# Mutating a nanobody against an Actinoplanes RCK C-terminal domain-containing protein

The target is an RCK C-terminal domain-containing protein from Actinoplanes, or possibly one domain of it.

Target sequence: MTWLEFALLHADEPCTVRVQTPGSGTVPVGPCVIAHRETGTTVLCPPDTEAPPGTRIILPAGETVEVVGAHHLDPAGTRLPEHRQFDVVR

The binder is a nanobody (VHH), starting from: EVQLVESGGGLVQPGGSLRLSCAASGFDSGNYGMGWFRQAPGQEREFVAWILSDSGVVYYSDSAKGRFTISRDNAKNTVYLQMNSLKPEDTGVYFCAKRELDSYSRRPRLSWGQGTQVTVSS

In silico complex, binder last:
């Protein structure tokens, strides 16, 4: 099962974010899942998503956040398909 | 609550085109998007294309990118899948899906159509 299938079939609130590109624009990325935790907010994205630390992401409500950590997660030992996880700050 | 009716499947030669339609009818209490999955014999159902209801943003599988186009007509409650440059590996049953809230439980749920056969063969 791919991340796209998981998010579209099983995630409670799949969404699209806009990821800042080099230059001046943004591109839409999704399906994504936003998780709010005590330690902060993470954005789960398709496995081919590029957003190195310092990249800005525009959330669906229009709020802009900044990537401070980027992780590639494999399904080995997890219950989720391959995806990218971004730790973000306001 | 929602009923999904697919149409437009058929037999086509490699390189040909087909346009699938999926009309949604009945009451729904939410609209989280609609899209297409496909299933070839002996394989699991796989994602093809999706369109989000709020933003209109579209998603494609790698195999569909550049050849397939999903679109919608909100007035008709219908989504379309334009399939160009068809290949034998596109053969399968194409299912329409809609993500919505169940009117009684208020939980998200996925509704499926019955499927339409697409056969790409020389």
């Amino acid at each position: 099962m791919t991340w796209l299938e998981f998010a579209l079939l099983h995630a409670d609130e799949p969404c699209t974010v806009r990821v800042q590109t080099p230059g001046s624009g943004t591109v839409p990325v999704g399906p994504c899942v936003i998780a709010h935790r005590e330690t902060g907010t993470t954005v789960l994205c398709p496995p081919d998503t590029e957003a190195p630390p310092g990249t800005r992401i525009i959330l669906p409500a229009g709020e802009t956040v900044e990537v401070v950590g980027a992780h590639h997660l494999d399904p080995a030992g997890t219950r989720l398909p391959e995806h990218r996880q971004f730790d973000v700050v306001r | 609550e929602v009923q999904l009716v697919e149409s437009g499947g058929g037999l086509v030669q490699p390189g040909g085109s087909l346009r699938l339609s999926c009309a949604a009818s009945g009451f729904d209490s939410g609209n989280y998007g609609m899209g297409w999955f496909r299933q070839a014999p002996g394989q699991e159902r796989e994602f093809v294309a999706w369109i989000l209801s709020d933003s209109g943003v579209v998603y494609y599988s790698d195999s569909a990118k550049g050849r397939f186009t999903i679109s919608r007509d909100n007035a008709k409650n219908t989504v379309y899948l334009q399939m160009n440059s068809l290949k034998p590996e596109d053969t399968g049953v194409y299912f329409c899906a809609k993500r919505e809230l169940d009117s009684y439980s208020r939980r998200p749920r996925l509704s499926w159509g019955q499927g339409t056969q697409v056969t790409v063969s020389s």

The target's site combines a helical stretch (Leu4, Glu5, Leu8, Leu9, His10) with loop residues (Ala11 through Thr16, Gly30, Pro31). Numbering is sequential along each chain and follows no antibody scheme. All mutations are in the binder.

At the start, the binder's framework residue Phe37 rests on target Leu9, while Phe47 covers target Leu4, Glu5 and Leu8. In CDR2, Trp50 meets target Leu8, and Tyr59 lies against target Gly30 and Pro31 and hydrogen-bonds to Thr16. In CDR3, Arg99 hydrogen-bonds to the target backbone at Leu8 and Ala11, and Leu110 touches target Leu9.

All structures and outcomes here come from computation, with interfaces scored rather than tested in the laboratory.

## Variant 1

What does Val57Thr + Tyr104Ser + Leu110Val do to the starting design?

Predicted binding is stronger, and this becomes the running best. In CDR3, the smaller Val110 keeps leucine's nonpolar contact with target Leu9, while position 104 makes no lasting contact either way. Thr57 in CDR2 grazes target Thr16, much as valine does, and binder Phe37 gains contact with target Glu5. The fit against the helix may improve, but no single mutation can take the credit.

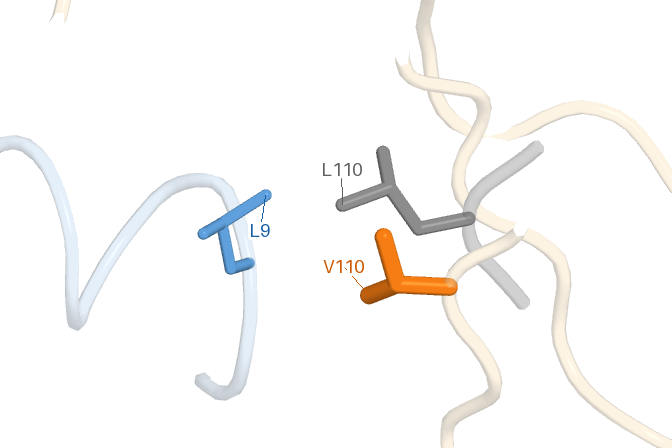
Leu110Val is shown beside target Leu9, with the old side chain gray, the new one orange and the target blue. These views use one predicted model apiece and draw its polar contacts as dashes; a bond that most other predictions lack is treated as absent in the text.

## Variant 2

How does Tyr59Ser + Pro108Gln + Val110Tyr compare with the running best?

It is far inferior by the score and is dropped. The model finds no reliable pose, so any explanation rests on the old contacts. Serine lacks the ring that Tyr59 lays across target Leu8, Gly30 and Pro31, and a tyrosine at 110 may crowd target Leu9. Pro108, in CDR3, only skims the helix.

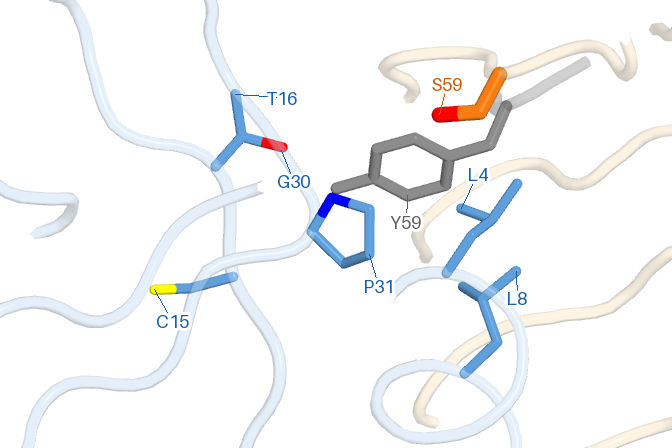
Tyr59Ser is shown with target Leu8, Thr16, Gly30 and Pro31.

## Variant 3

Does Tyr59Phe + Arg99Thr + Pro108Met help or hurt?

It is predicted to diminish binding sharply, and the running best stands. The nanobody cannot be placed with confidence. Phenylalanine lacks the hydroxyl that bonds to target Thr16, and threonine is probably too short to reproduce Arg99's hydrogen bonds to the target backbone from Ala7 to Ala11. Losing proline may also loosen CDR3, but these effects cannot be separated.

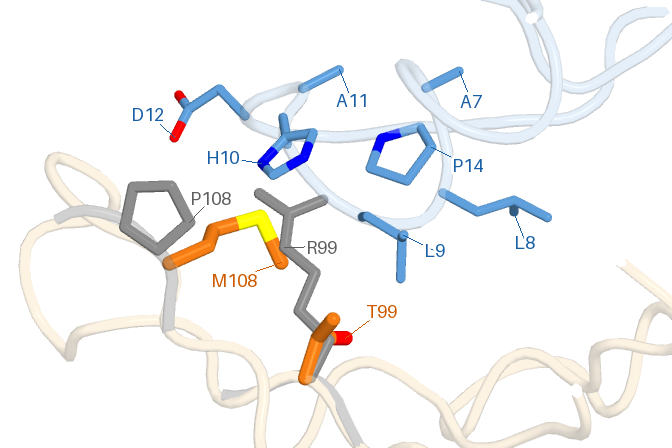
Arg99Thr + Pro108Met is overlaid on the earlier pose, beside target Ala7 through Asp12.

## Variant 4

What follows from Ser55Gly alone?

Predicted affinity is higher, so Gly55 is carried forward. Neither residue at this CDR2 position holds a contact with the target, and binder Arg99 loses its hydrogen bond to the backbone of target His10. The contacts do not explain the gain, though glycine may let the loop turn more comfortably.

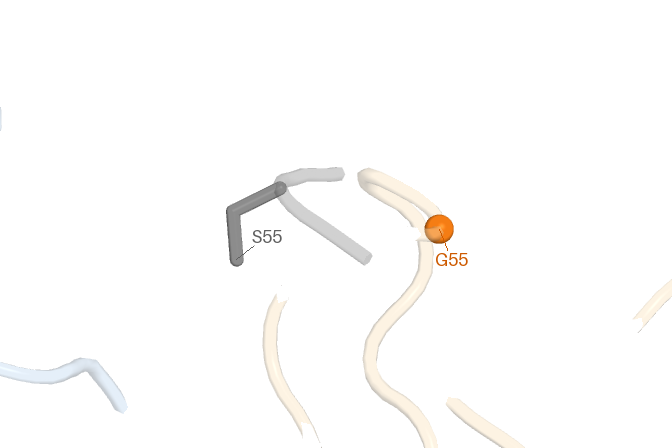
Ser55Gly is shown with the old binder overlaid on the new pose and no target residue close enough to draw.

## Variant 5

How does Tyr32Asp + Arg99Trp + Pro108Ser + Val110Thr fare?

Predicted binding is much weaker, and the variant is set aside without a dependable pose. In the running best, Arg99, Pro108 and Val110 together cover target Leu9 and His10. A bulky tryptophan and small polar residues may suit that surface poorly. In CDR1, Asp32 could also bring negative charge near target Asp12, which Tyr32 brushes.

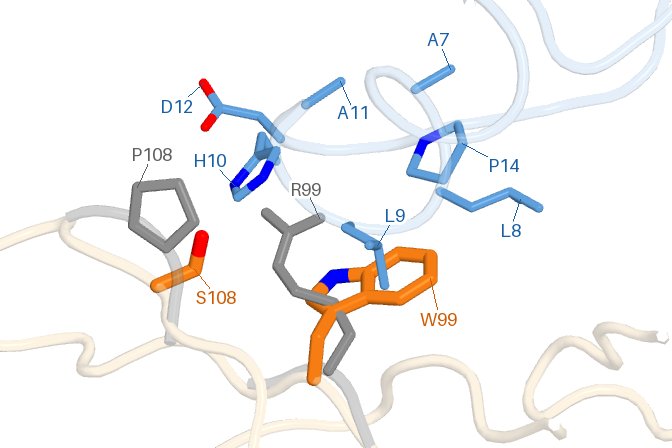
Arg99Trp + Pro108Ser is overlaid on the earlier pose, near target Leu9, His10, Ala11 and Asp12.

## Variant 6

What is the effect of Tyr59Ser + Arg99Phe?

Predicted affinity is far lower, and neither mutation is kept. No trustworthy pose emerges. Tyr59 hydrogen-bonds to target Thr16 and the Cys15 backbone, both probably beyond serine's reach. Phenylalanine cannot replace Arg99's hydrogen bond to the backbone of target Ala11. Either change could contribute.

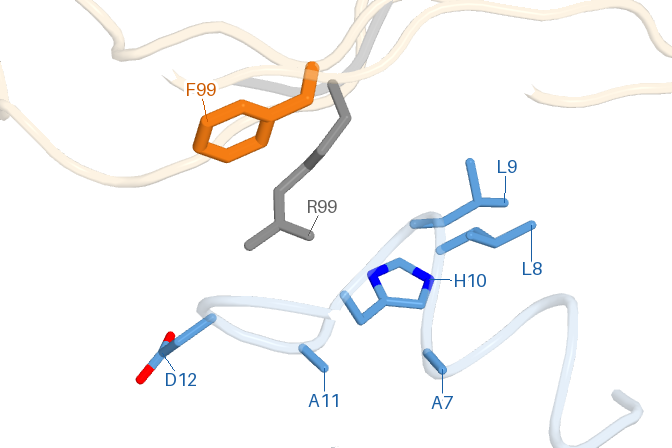
Arg99Phe is overlaid on the earlier pose, alongside target Ala7 through Asp12.

## Variant 7

What happens with Tyr59Met by itself?

It is predicted to diminish binding greatly, so Tyr59 stays. The model cannot settle on a pose, and here one mutation is responsible. Methionine is hydrophobic, but it offers neither a flat ring for target Leu8, Gly30 and Pro31 nor a hydroxyl for target Cys15 and Thr16. This patch appears to want more than nonpolar bulk.

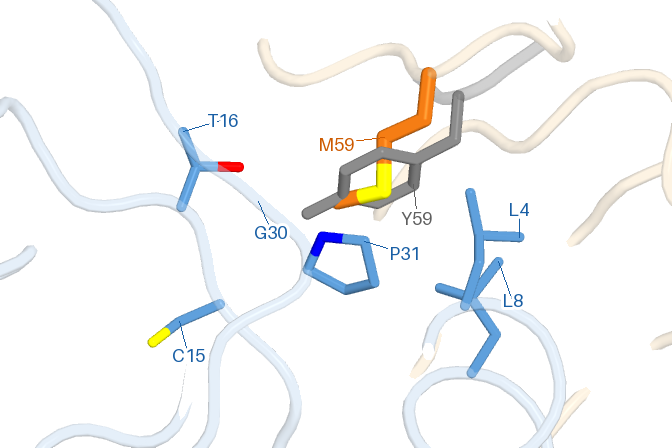
Tyr59Met is shown among target Leu8, Cys15, Thr16, Gly30 and Pro31.

## Variant 8

Where does Ser53Arg + Arg109Tyr rank against the running best?

It is inferior by the score and is not adopted. Neither Ser53 in CDR2 nor Arg109 in CDR3 consistently touches the target, and the variant's placement is uncertain, so contacts leave the loss unexplained. An effect on loop shape is possible.

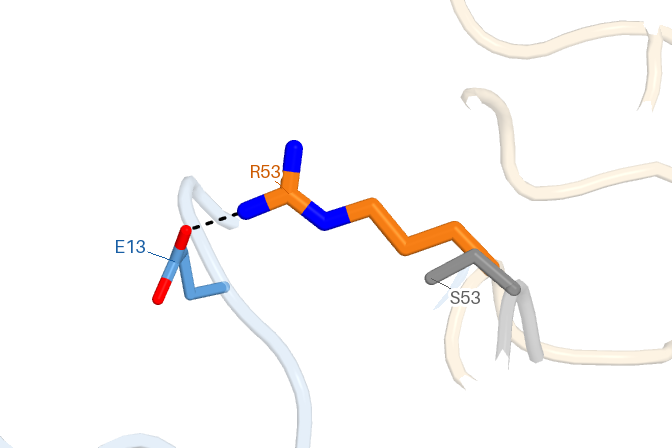
Ser53Arg is shown with target Glu13.

## Variant 9

How does the design respond to Thr57Leu + Tyr59His + Arg99His?

Predicted binding is far weaker, leaving the running best unchanged. There is no convincing pose to inspect. Histidine can form hydrogen bonds, but it is shorter than tyrosine or arginine and may reach neither target Thr16 from position 59 nor target Ala11 from position 99. Thr57 has only a glancing contact with target Thr16 to lose.

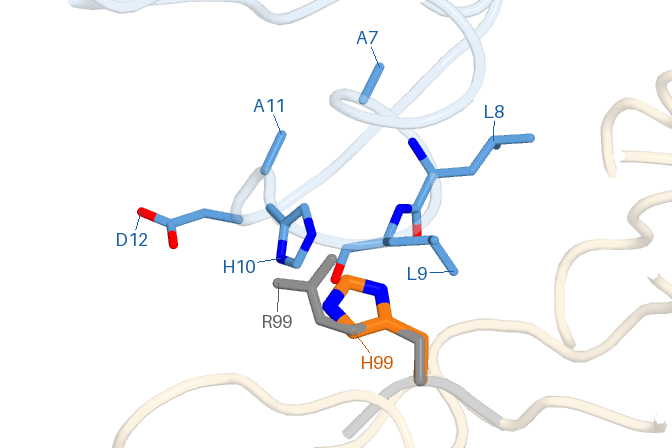
Arg99His is overlaid on the earlier pose, next to target Ala7 through Asp12.

## Variant 10

What comes of Ser29Phe + Gly56Ile + Ser104Arg + Pro108Tyr?

Predicted affinity is much lower, and the set is discarded. Of the replaced residues, only Pro108 rests on the target, at His10. Ser29 in CDR1, Gly56 in CDR2 and Ser104 in CDR3 have no regular partner there. With no reliable new pose, the loss cannot be assigned to position 108 merely because it lies at the interface.

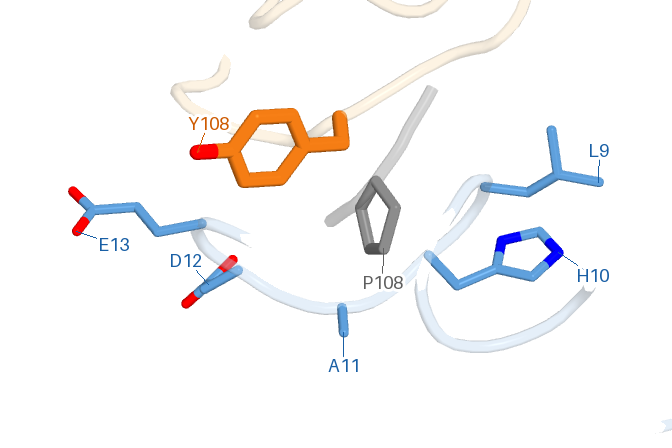
Pro108Tyr is shown with target Leu9 through Glu13.

## Variant 11

Does Ser53Arg + Leu101Arg + Ser105Thr + Pro108Tyr help or hurt?

It is predicted to boost binding and becomes the running best. Tyr108 trades proline's contact with target His10 for a hydrogen bond to target Asp12, whose carboxylate is a good acceptor. Also in CDR3, Arg101 now grazes that aspartate and may add favorable charge. Positions 53 and 105 still lack persistent contacts, while binder Arg99 regains its bond to the backbone of target His10. Engaging Asp12 plausibly explains the gain, though no mutation is isolated.

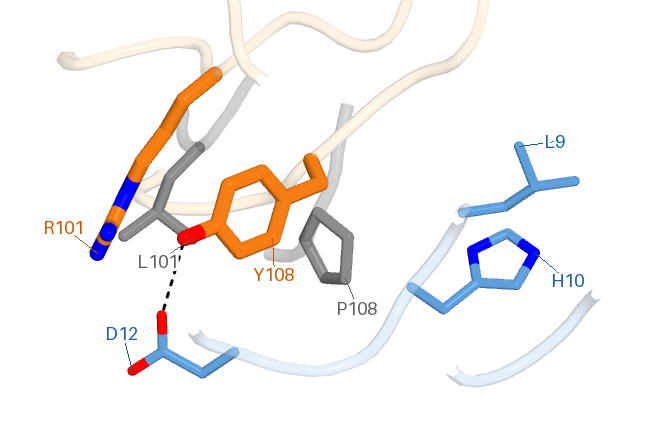
Pro108Tyr + Leu101Arg is shown with target Leu9, His10 and Asp12.

## Variant 12

What does Asp28Thr + Ser29Phe do in CDR1?

Predicted binding is weaker, so the pair is not retained. Neither position engages the target before or after. Elsewhere, binder Arg99 leaves target His10 and bonds to the Asp12 backbone, while binder Tyr108 and Phe47 pick up target His10 and Glu5, respectively. These mixed shifts give no clear reason for the decline.

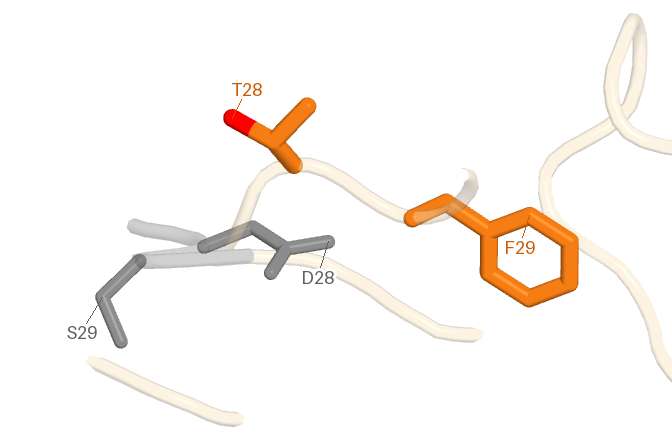
Asp28Thr + Ser29Phe is shown with the old binder overlaid on the new pose and no target residue in drawing range.

## Variant 13

How does Gly56Ile + Val58Thr in CDR2 fare?

It is superior by the score and takes over as the running best. Both positions lack stable target contacts before and after, and binder Arg99 loses its bond to the backbone of target His10. The contacts do not account for the improvement, which may come from the conformation of the loop leading to Tyr59.

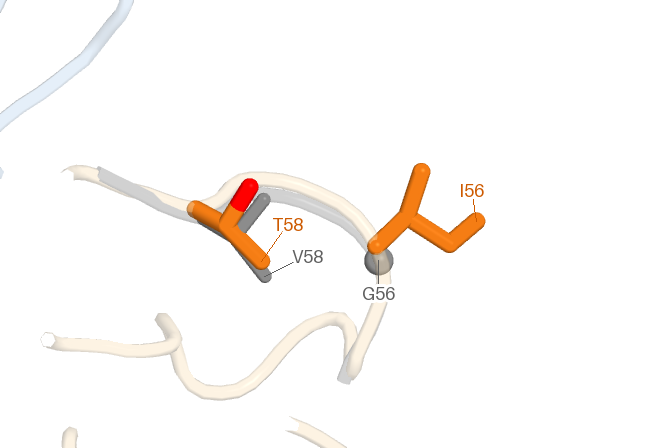
Gly56Ile + Val58Thr is shown with no target residue near enough to draw.

## Variant 14

What is the effect of Ser29Phe on its own?

Predicted affinity is far lower, and Ser29 remains. The serine has no regular target contact, yet replacing it leaves the pose uncertain. A large aromatic group may disturb CDR1 or neighboring loops. This mutation is also present in variants 10 and 12 and could have contributed to both losses.

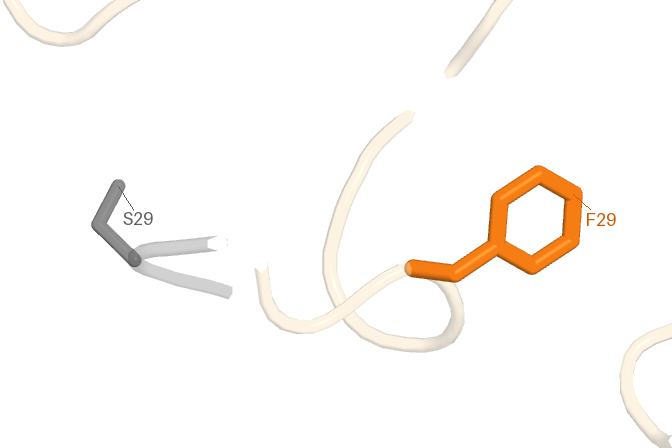
Ser29Phe is overlaid on the earlier pose, with no target residue close enough to appear.

## Variant 15

How does Tyr59Phe + Tyr108His compare with the running best?

Predicted binding is weaker, and both tyrosines stay. Phe59 still lies against target Leu8, Gly30 and Pro31, but the hydrogen bonds to target Cys15 and Thr16 disappear. His108 keeps a hydrogen bond to target Asp12 while losing tyrosine's packing against it. The ring at 59 thus seems sufficient for packing, with the hydroxyl adding polar contacts, although either mutation could cause the drop.

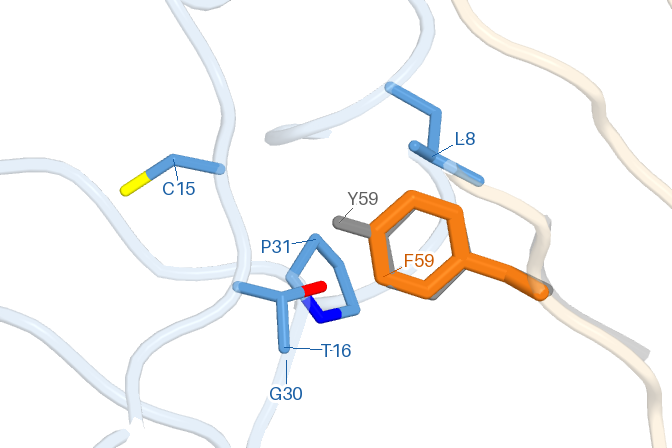
Tyr59Phe is shown with target Leu8, Cys15, Thr16, Gly30 and Pro31.

## Variant 16

What follows from Asp28Thr + Arg99Val?

Predicted affinity is higher, and both mutations are kept. Val99 gives up arginine's hydrogen bonds to the target backbone at Leu8 and Ala11, along with its His10 contact, but still presses on target Leu9. Binder Tyr108 gains contact with target Ala11, and position 28 in CDR1 remains unengaged.

Arginine's bonds are therefore dispensable in this design, perhaps because Tyr108 now holds the adjoining target loop while valine suits the leucine. The earlier replacements at 99 all lack Tyr108 and alter other contact residues too, so they never show that arginine is required. Valine's share of the gain cannot be separated from Thr28's.

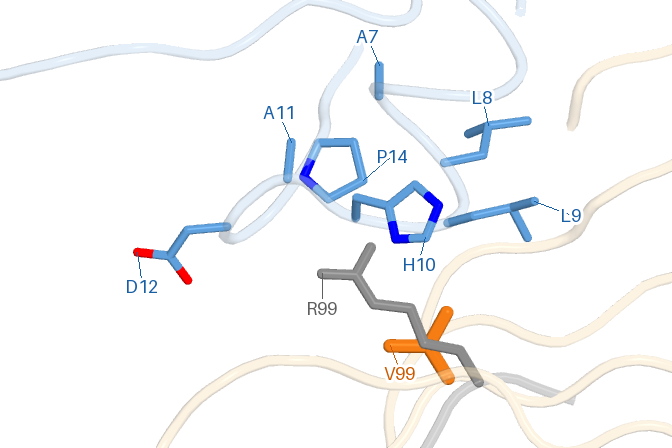
Arg99Val is shown with target Ala7 through Asp12 and Pro14.

## The final design and what the target wants

Variant 16 is the overall best, with predicted binding far stronger than at the start.

Final sequence: EVQLVESGGGLVQPGGSLRLSCAASGFTSGNYGMGWFRQAPGQEREFVAWILRDGITTYYSDSAKGRFTISRDNAKNTVYLQMNSLKPEDTGVYFCAKVERDSSTRRYRVSWGQGTQVTVSS

It carries Asp28Thr + Ser53Arg + Ser55Gly + Gly56Ile + Val57Thr + Val58Thr + Arg99Val + Leu101Arg + Tyr104Ser + Ser105Thr + Pro108Tyr + Leu110Val. Its confidently modelled interface also shows binder Leu52 against target Pro14 and a salt bridge from binder Arg53 to target Glu13, which is not a steady contact when Arg53 is first adopted.

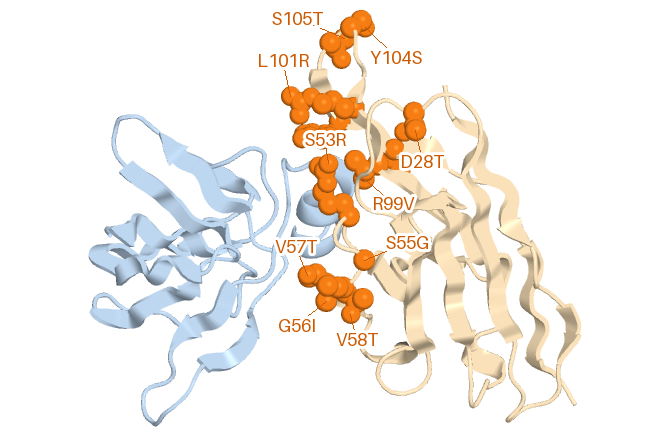
The whole final complex is shown with the target pale blue, the binder pale orange and side chains that differ from the start as orange spheres.

The predictions favor a nonpolar surface over the target helix's Leu4, Leu8 and Leu9. Binder Phe37, Phe47 and Trp50, which are never varied, supply aromatic rings, and compact valines at 99 and 110 meet target Leu9. For the target's loops, the predictions favor side chains that both pack and hydrogen-bond. Binder Tyr59 is the best supported, spanning target Leu8, Gly30 and Pro31 while bonding to Cys15 and Thr16. Binder Tyr108 engages target Ala11 and Asp12, and a positive charge at 53 may complement target Glu13.

The predictions argue against replacing Tyr59 or putting phenylalanine at binder position 29. Aromatic residues at 99 and 110 also warrant caution, though they appear only in combinations. Away from the contacts, the predictions favor Gly55 and the pairing of Ile56 with Thr58 in CDR2.